# Designing a minibinder against an HxlR-type helix-turn-helix protein

An arginine on one of the target's helices faces a cluster of acidic binder side chains, at a site rich in positive charge. The target is an HTH hxlR-type domain-containing protein from Alphaproteobacteria, and the binder has 90 residues.

Target sequence: MIIQESSETPGISLDPATCPVRHVLDGVSDKWSILVMAALHLSARRFSELRRDIPDLSQKVLTQTLRKLERDGLIERIVTPTAPPRVDYLLRPLGQSLFARFSPLATWAIEHRAEIDAARSMYDARK

Starting binder sequence: PSKEEAEDIVTDMFDELMKLFGEFNDEESDIFFGYVAVGENLREIVIGLGKVLKRKGVKKEDEEKIKKIYYENVGNDEKLLEEFLKEVFK

A model of the two together, with the target as the first chain:
Amino acid sequence: MIIQESSETPGISLDPATCPVRHVLDGVSDKWSILVMAALHLSARRFSELRRDIPDLSQKVLTQTLRKLERDGLIERIVTPTAPPRVDYLLRPLGQSLFARFSPLATWAIEHRAEIDAARSMYDARK
Amino acid sequence: PSKEEAEDIVTDMFDELMKLFGEFNDEESDIFFGYVAVGENLREIVIGLGKVLKRKGVKKEDEEKIKKIYYENVGNDEKLLEEFLKEVFK
Repeated sequence: MIIQESSETPGISLDPATCPVRHVLDGVSDKWSILVMAALHLSARRFSELRRDIPDLSQKVLTQTLRKLERDGLIERIVTPTAPPRVDYLLRPLGQSLFARFSPLATWAIEHRAEIDAARSMYDARK
Repeated sequence: PSKEEAEDIVTDMFDELMKLFGEFNDEESDIFFGYVAVGENLREIVIGLGKVLKRKGVKKEDEEKIKKIYYENVGNDEKLLEEFLKEVFK
């Protein structure tokens, strides 16, 4: 006999005040947040290393993205008080947990891309 | 300004200086963001930027261009400007 552990999906509240999905999306609603977490997934990074990992990300947007992720507890700045000071960015355990949820979504997207593209083509052809 | 506002002000100033002097190398950029992280207010972050410019070795002949960028981003705090330029050129 095979027992599936997680065959139930609890209902998700859509109430704006209490919806867990909305709270998470506020923290990672843009691709830059996801890409920065991906760059931090394997190791801490300095600012210049993040710029190299994501070369189309401007300095201003990276700064804003890091502040947002820090505010949400997904990353931290580790300051080494040398002269001059050194800063490294680290994906916190909460951020690691959140980033781990992207793999099933990426797999789903890969598996269904052709179906989505076909549906888009059919829709656009009706215009 | 708040610490967050001061960070934005001086980061914009750093961007303008990159346009003037070309790209800062990785070490210079990382040091700048170190000063942004440890600075508690506008003054400290501006002085940190001055230390980065000193490290880059900017020339005295560019002082007026640097002053213009300061006024455009920080404003008319002349005492802080004097401290900043002293740091850059000392």

All structures and binding effects here are computed, not measured, and may be mistaken. Each round mutates the parent sequence, meaning the best design so far, and is compared with it. Mutated positions always belong to the binder.

## Acidic residues on both binder helices

Round 1. What does D30->T do in helix 2?

Result: Computed binding goes down sharply. D30 forms a salt bridge with target R46 and hydrogen bonds to the backbone of F47 and S48 and to the S48 side chain. Threonine keeps only a hydrogen bond to S48, probably because it lacks the carboxylate that ties these groups together.

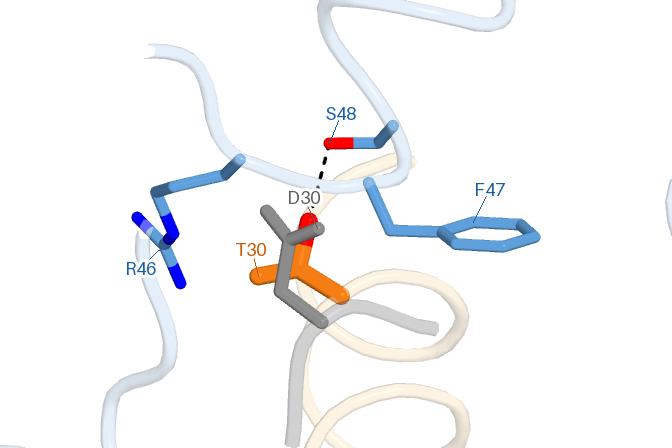
D30->T beside target R46, F47 and S48, with the old side chain gray, the new one orange and target residues blue. Dashes in these pictures mark polar contacts in a single prediction; the text counts only contacts that most of the models share.

Round 2. How does E7->L fare in helix 1?

Result: The mutation is computed to be unfavorable. Glutamate pairs with target R67 and R77, whereas leucine only rests against R67. A hydrocarbon side chain may suit this charged patch poorly.

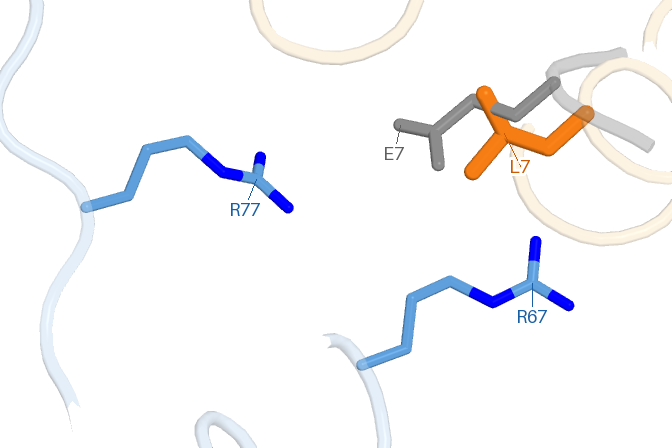
E7->L with target R67 and R77.

Round 3. What follows from E4->G, one turn earlier?

Result: Computed binding is essentially unchanged, so the parent sequence stays. Side-chain packing on target R67 gives way to a backbone hydrogen bond with it, suggesting that the glutamate is dispensable.

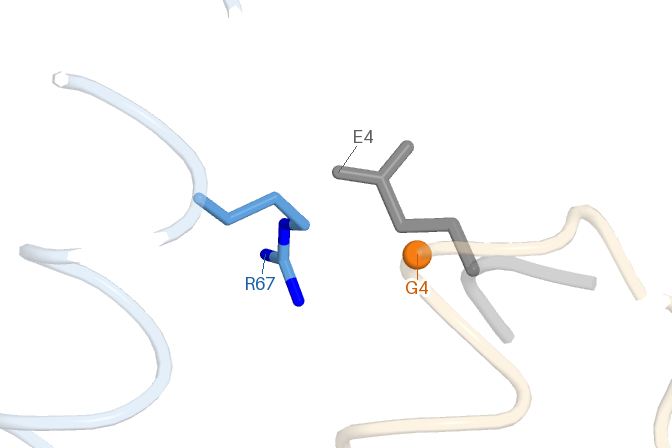
E4->G with target R67.

Round 4. What does D15->E do farther along helix 1?

Result: It is computed to be neutral. The longer acid trades a hydrogen bond to target Q59 for one to the K60 backbone, apparently an even exchange.

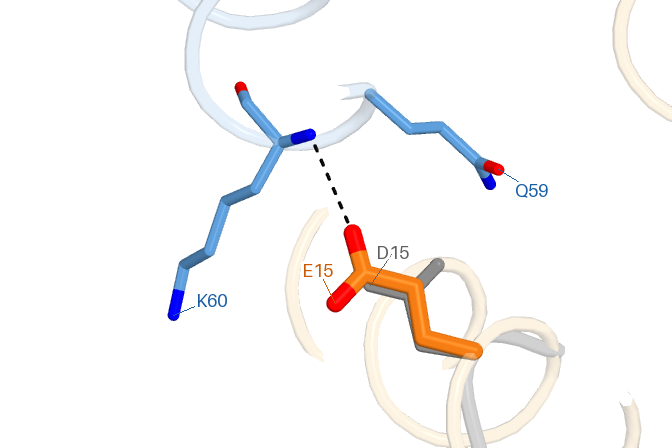
D15->E with target Q59 and K60.

Round 5. How does E7->F compare with the parent sequence?

Result: Computed binding goes down. The ring lies against target T63 and R67, but both salt bridges disappear. As with leucine, nonpolar packing seems a poor substitute here.

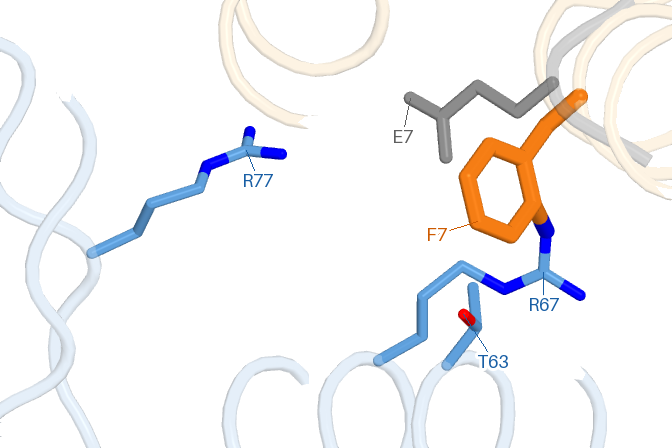
E7->F with target T63, R67 and R77.

## Helix 2 and the target's strands and loops

Round 6. What happens with V38->I in helix 2?

Result: Computed binding holds steady. Both side chains sit against P85 in a target loop, and the extra carbon finds no new partner.

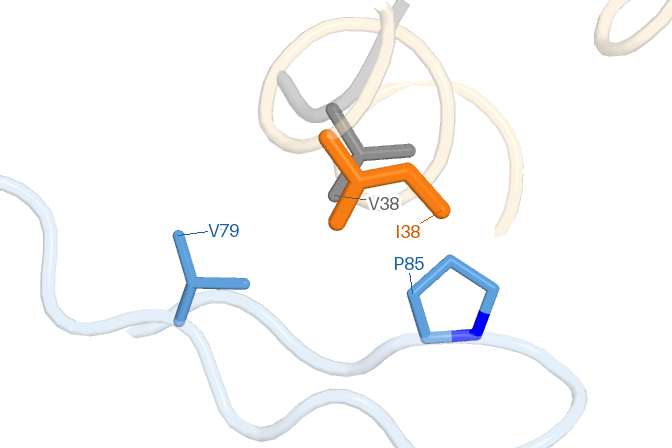
V38->I with target V79 and P85.

Round 7. What is the effect of D30->G?

Result: This is computed to be strongly unfavorable. Glycine makes no lasting contact with the target, so the links from this position to R46, F47 and S48 vanish. New binder contacts with Q59 and K60 do not appear to compensate.

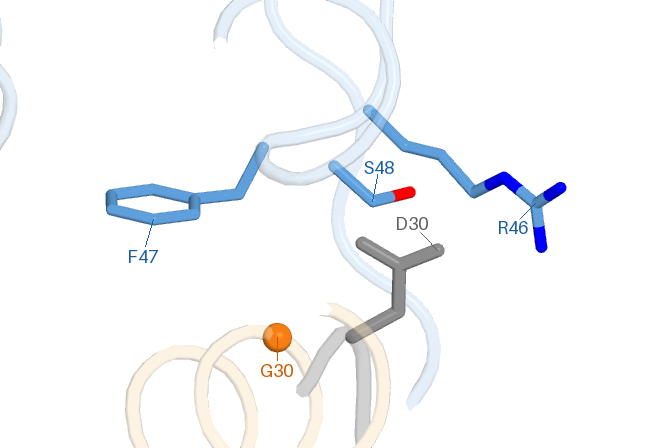
D30->G with target R46, F47 and S48.

Round 8. What does G34->M do midway along helix 2?

Result: Computed binding falls. Methionine packs against target P85 and V87, which glycine only grazes. However, binder Y35 loses contact with P84 and P85, and E7 loses its bridge to R77. The added bulk may displace the helix.

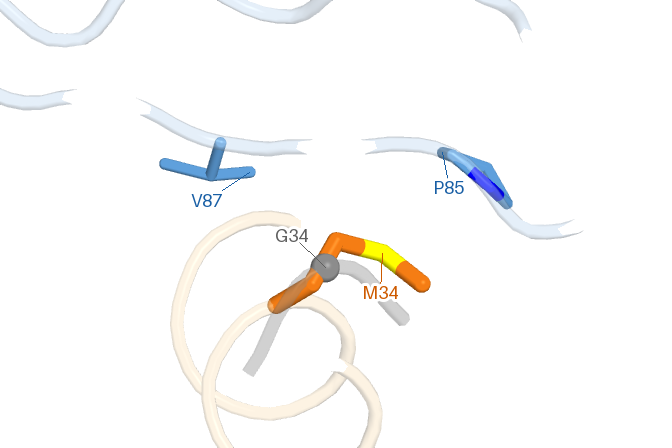
G34->M with target P85 and V87.

Round 9. How does A37->R fare opposite the target's strands?

Result: It makes little computed difference. Alanine rests on target R77 and V87. Arginine leaves V87, reaches R67, bridges to E70 and gains a backbone hydrogen bond to R77. It also brings positive charge near R77, which loses its pairing with binder E7, so gains and costs may cancel.

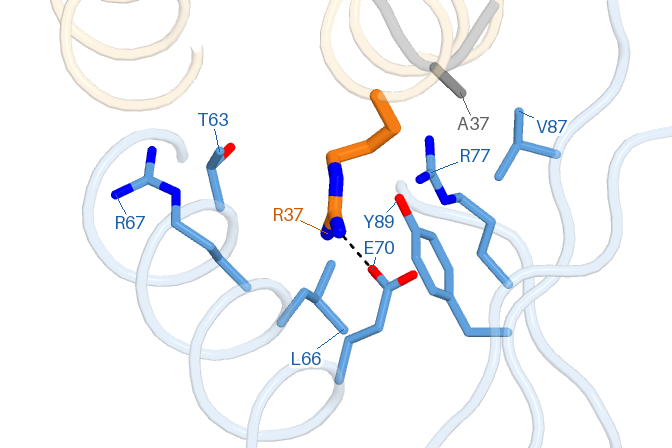
A37->R with target R67, E70, R77, V87 and their neighbors.

Round 10. What comes of E7->K, back in helix 1?

Result: Computed binding stays about level, although the bridges to target R67 and R77 are gone and lysine sits near the like charge of R77. The contacts do not explain this. Taken with leucine and phenylalanine, it suggests that polarity matters more here than the sign of the charge.

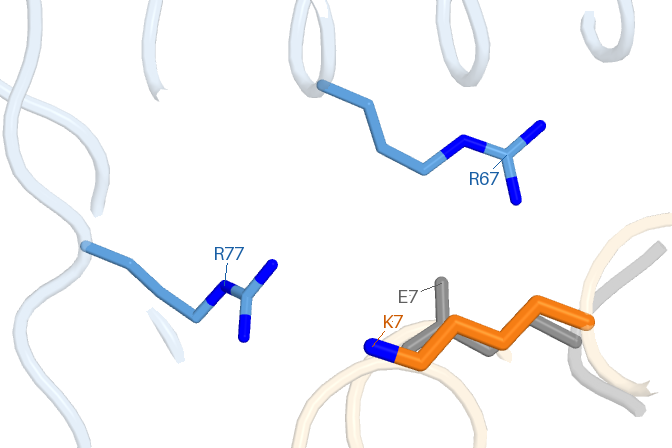
E7->K with target R67 and R77.

## The target's R46, F47 and S48

Round 11. What does D30->A do?

Result: Computed binding drops steeply. The methyl group only brushes target R46 and S48 and can supply neither the salt bridge nor the hydrogen bonds. Alanine favors helices, so the losses at this position probably reflect missing polar contacts more than a weakened helix.

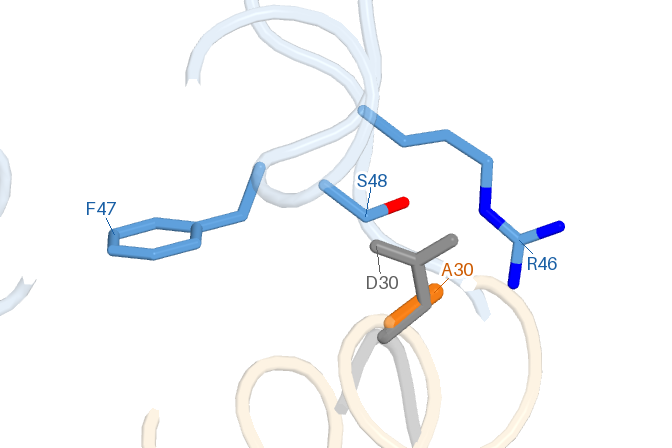
D30->A with target R46, F47 and S48.

Round 12. And D30->I?

Result: It is computed to be highly unfavorable. The complex cannot be modelled with confidence, so no new contacts can be assigned. A branched hydrocarbon presumably cannot satisfy the polar groups that aspartate engages.

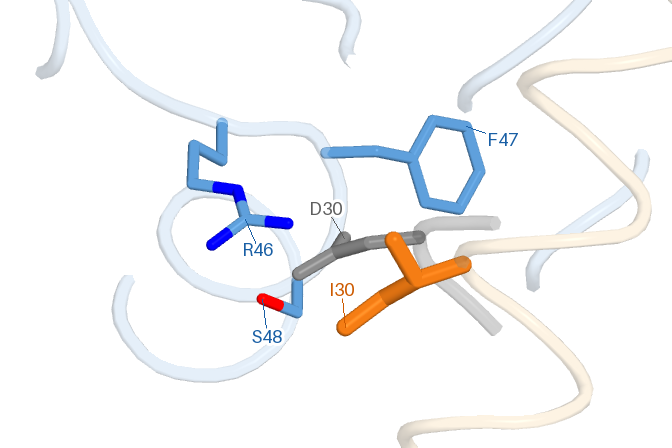
D30->I with target R46, F47 and S48.

Round 13. What about D30->E?

Result: Computed binding goes down, though less than with the uncharged replacements. Glutamate retains the bridge to target R46 and the hydrogen bonds to F47 and S48, so lost contacts do not account for the decline. The longer, more flexible chain may hold the carboxylate less comfortably in place.

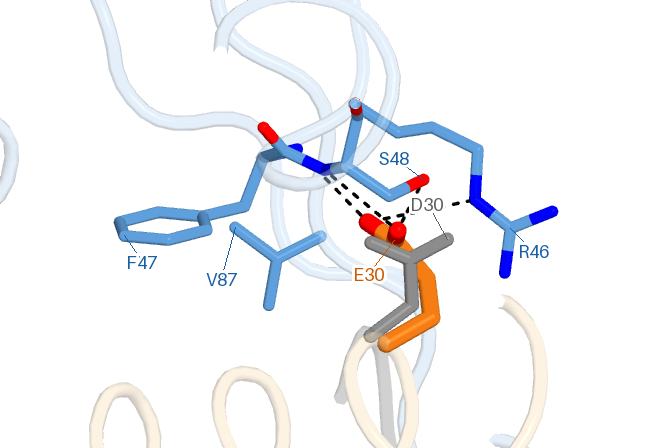
D30->E with target R46, F47, S48 and V87.

## Helix 1 and the target's K60 to R67 stretch

Round 14. How does E4->F fare?

Result: The computed effect is negligible. Phenylalanine leans on target R67 just as glutamate does. Since glycine is also tolerated, this position seems indifferent to side-chain size.

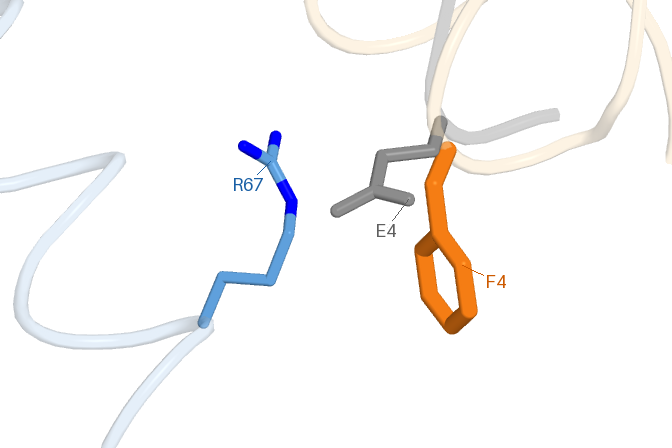
E4->F with target R67.

Round 15. What does T11->I do in the middle of helix 1?

Result: It is computed to be favorable and becomes part of the parent sequence. Threonine hardly reaches target Q59 and T63, whereas isoleucine packs against K60 and T63. Their carbon atoms likely offer a small nonpolar surface that suits it. The gain comes even though the E7 bridge to R77, the D8 bridge to R67 and the F14 contact with Q59 are lost.

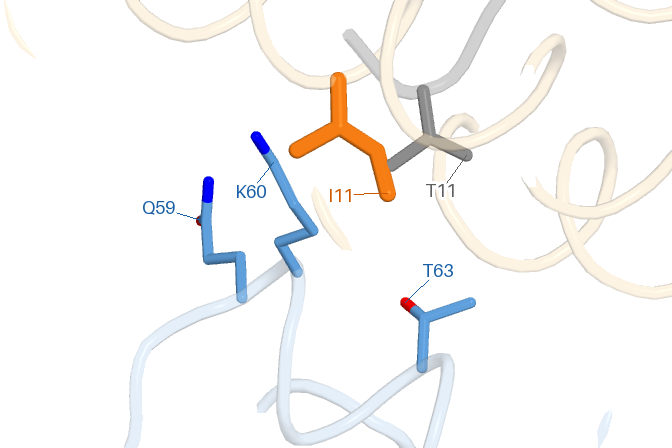
T11->I with target Q59, K60 and T63.

Round 16. With I11 in place, what follows from D12->Q?

Result: Computed binding declines, and D12 stays. Aspartate forms a salt bridge with target K60, while neutral glutamine scarcely meets it. Binder D8 regains its bridge to R67, but that apparently does not make up the loss.

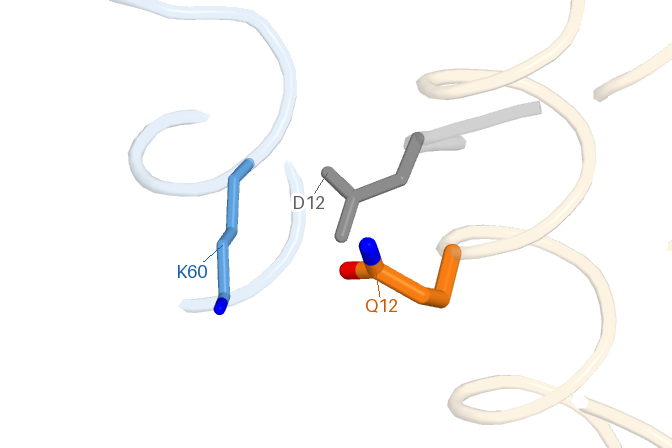
D12->Q with target K60.

## The near end of helix 2

Round 17. What is the effect of D26->N?

Result: The change is computed to be unfavorable. Asparagine still rests on target S48 but loses the salt bridge to R52. Because the two side chains are so alike in shape, charge is the likely cause.

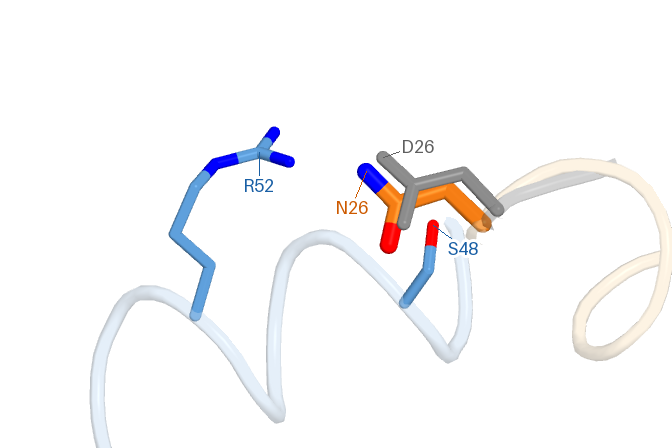
D26->N with target S48 and R52.

Round 18. What does S29->E do, one turn along?

Result: Computed binding goes up, and the mutation is kept. Serine has no persistent target partner. Glutamate packs against target F47 and S48, forms a salt bridge with R51 and hydrogen bonds to Q59. Its length and charge seem to let it reach a previously unpaired arginine while D26 and D30 keep their partners.

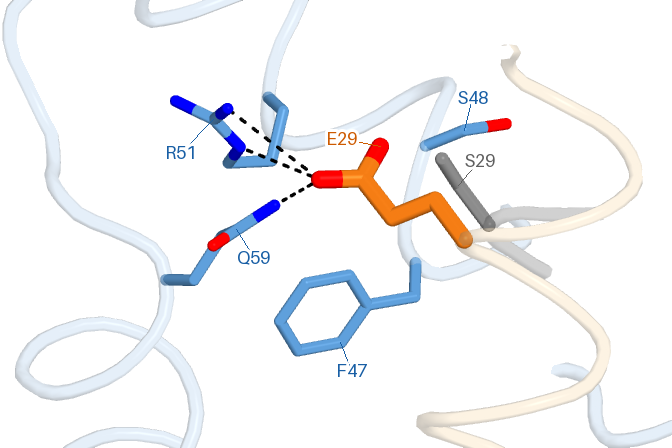
S29->E with target F47, S48, R51 and Q59.

## The interface as a whole

The best design carries T11->I + S29->E. Its computed binding is far better than that of the starting design, and its interface is predicted with confidence.

Final binder sequence: PSKEEAEDIVIDMFDELMKLFGEFNDEEEDIFFGYVAVGENLREIVIGLGKVLKRKGVKKEDEEKIKKIYYENVGNDEKLLEEFLKEVFK

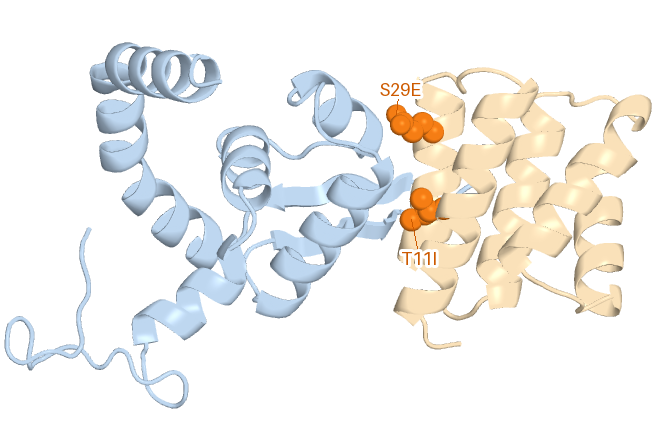
The final complex, with the target pale blue, the binder pale orange and side chains that differ from the start as orange spheres.

The predictions favor acids placed to meet this target's basic residues. Binder D30 is the most demanding position tested, pairing with R46 and hydrogen bonding to F47 and S48, and even glutamate falls short there. D26, E29 and D12 supply partners for target R52, R51 and K60.

They also favor a nonpolar side chain at binder position 11, against target K60 and T63. Binder I31, F33 and Y35 add packing on target F47, Q59, P84 and P85, though they are never mutated. Positions 4, 15, 37 and 38 tolerate the substitutions tried, and position 7 accepts either charge.

The changes to avoid, by these predictions, are replacing D30, neutralizing D12 or D26, putting a large nonpolar residue at position 7, and adding methionine's bulk at G34.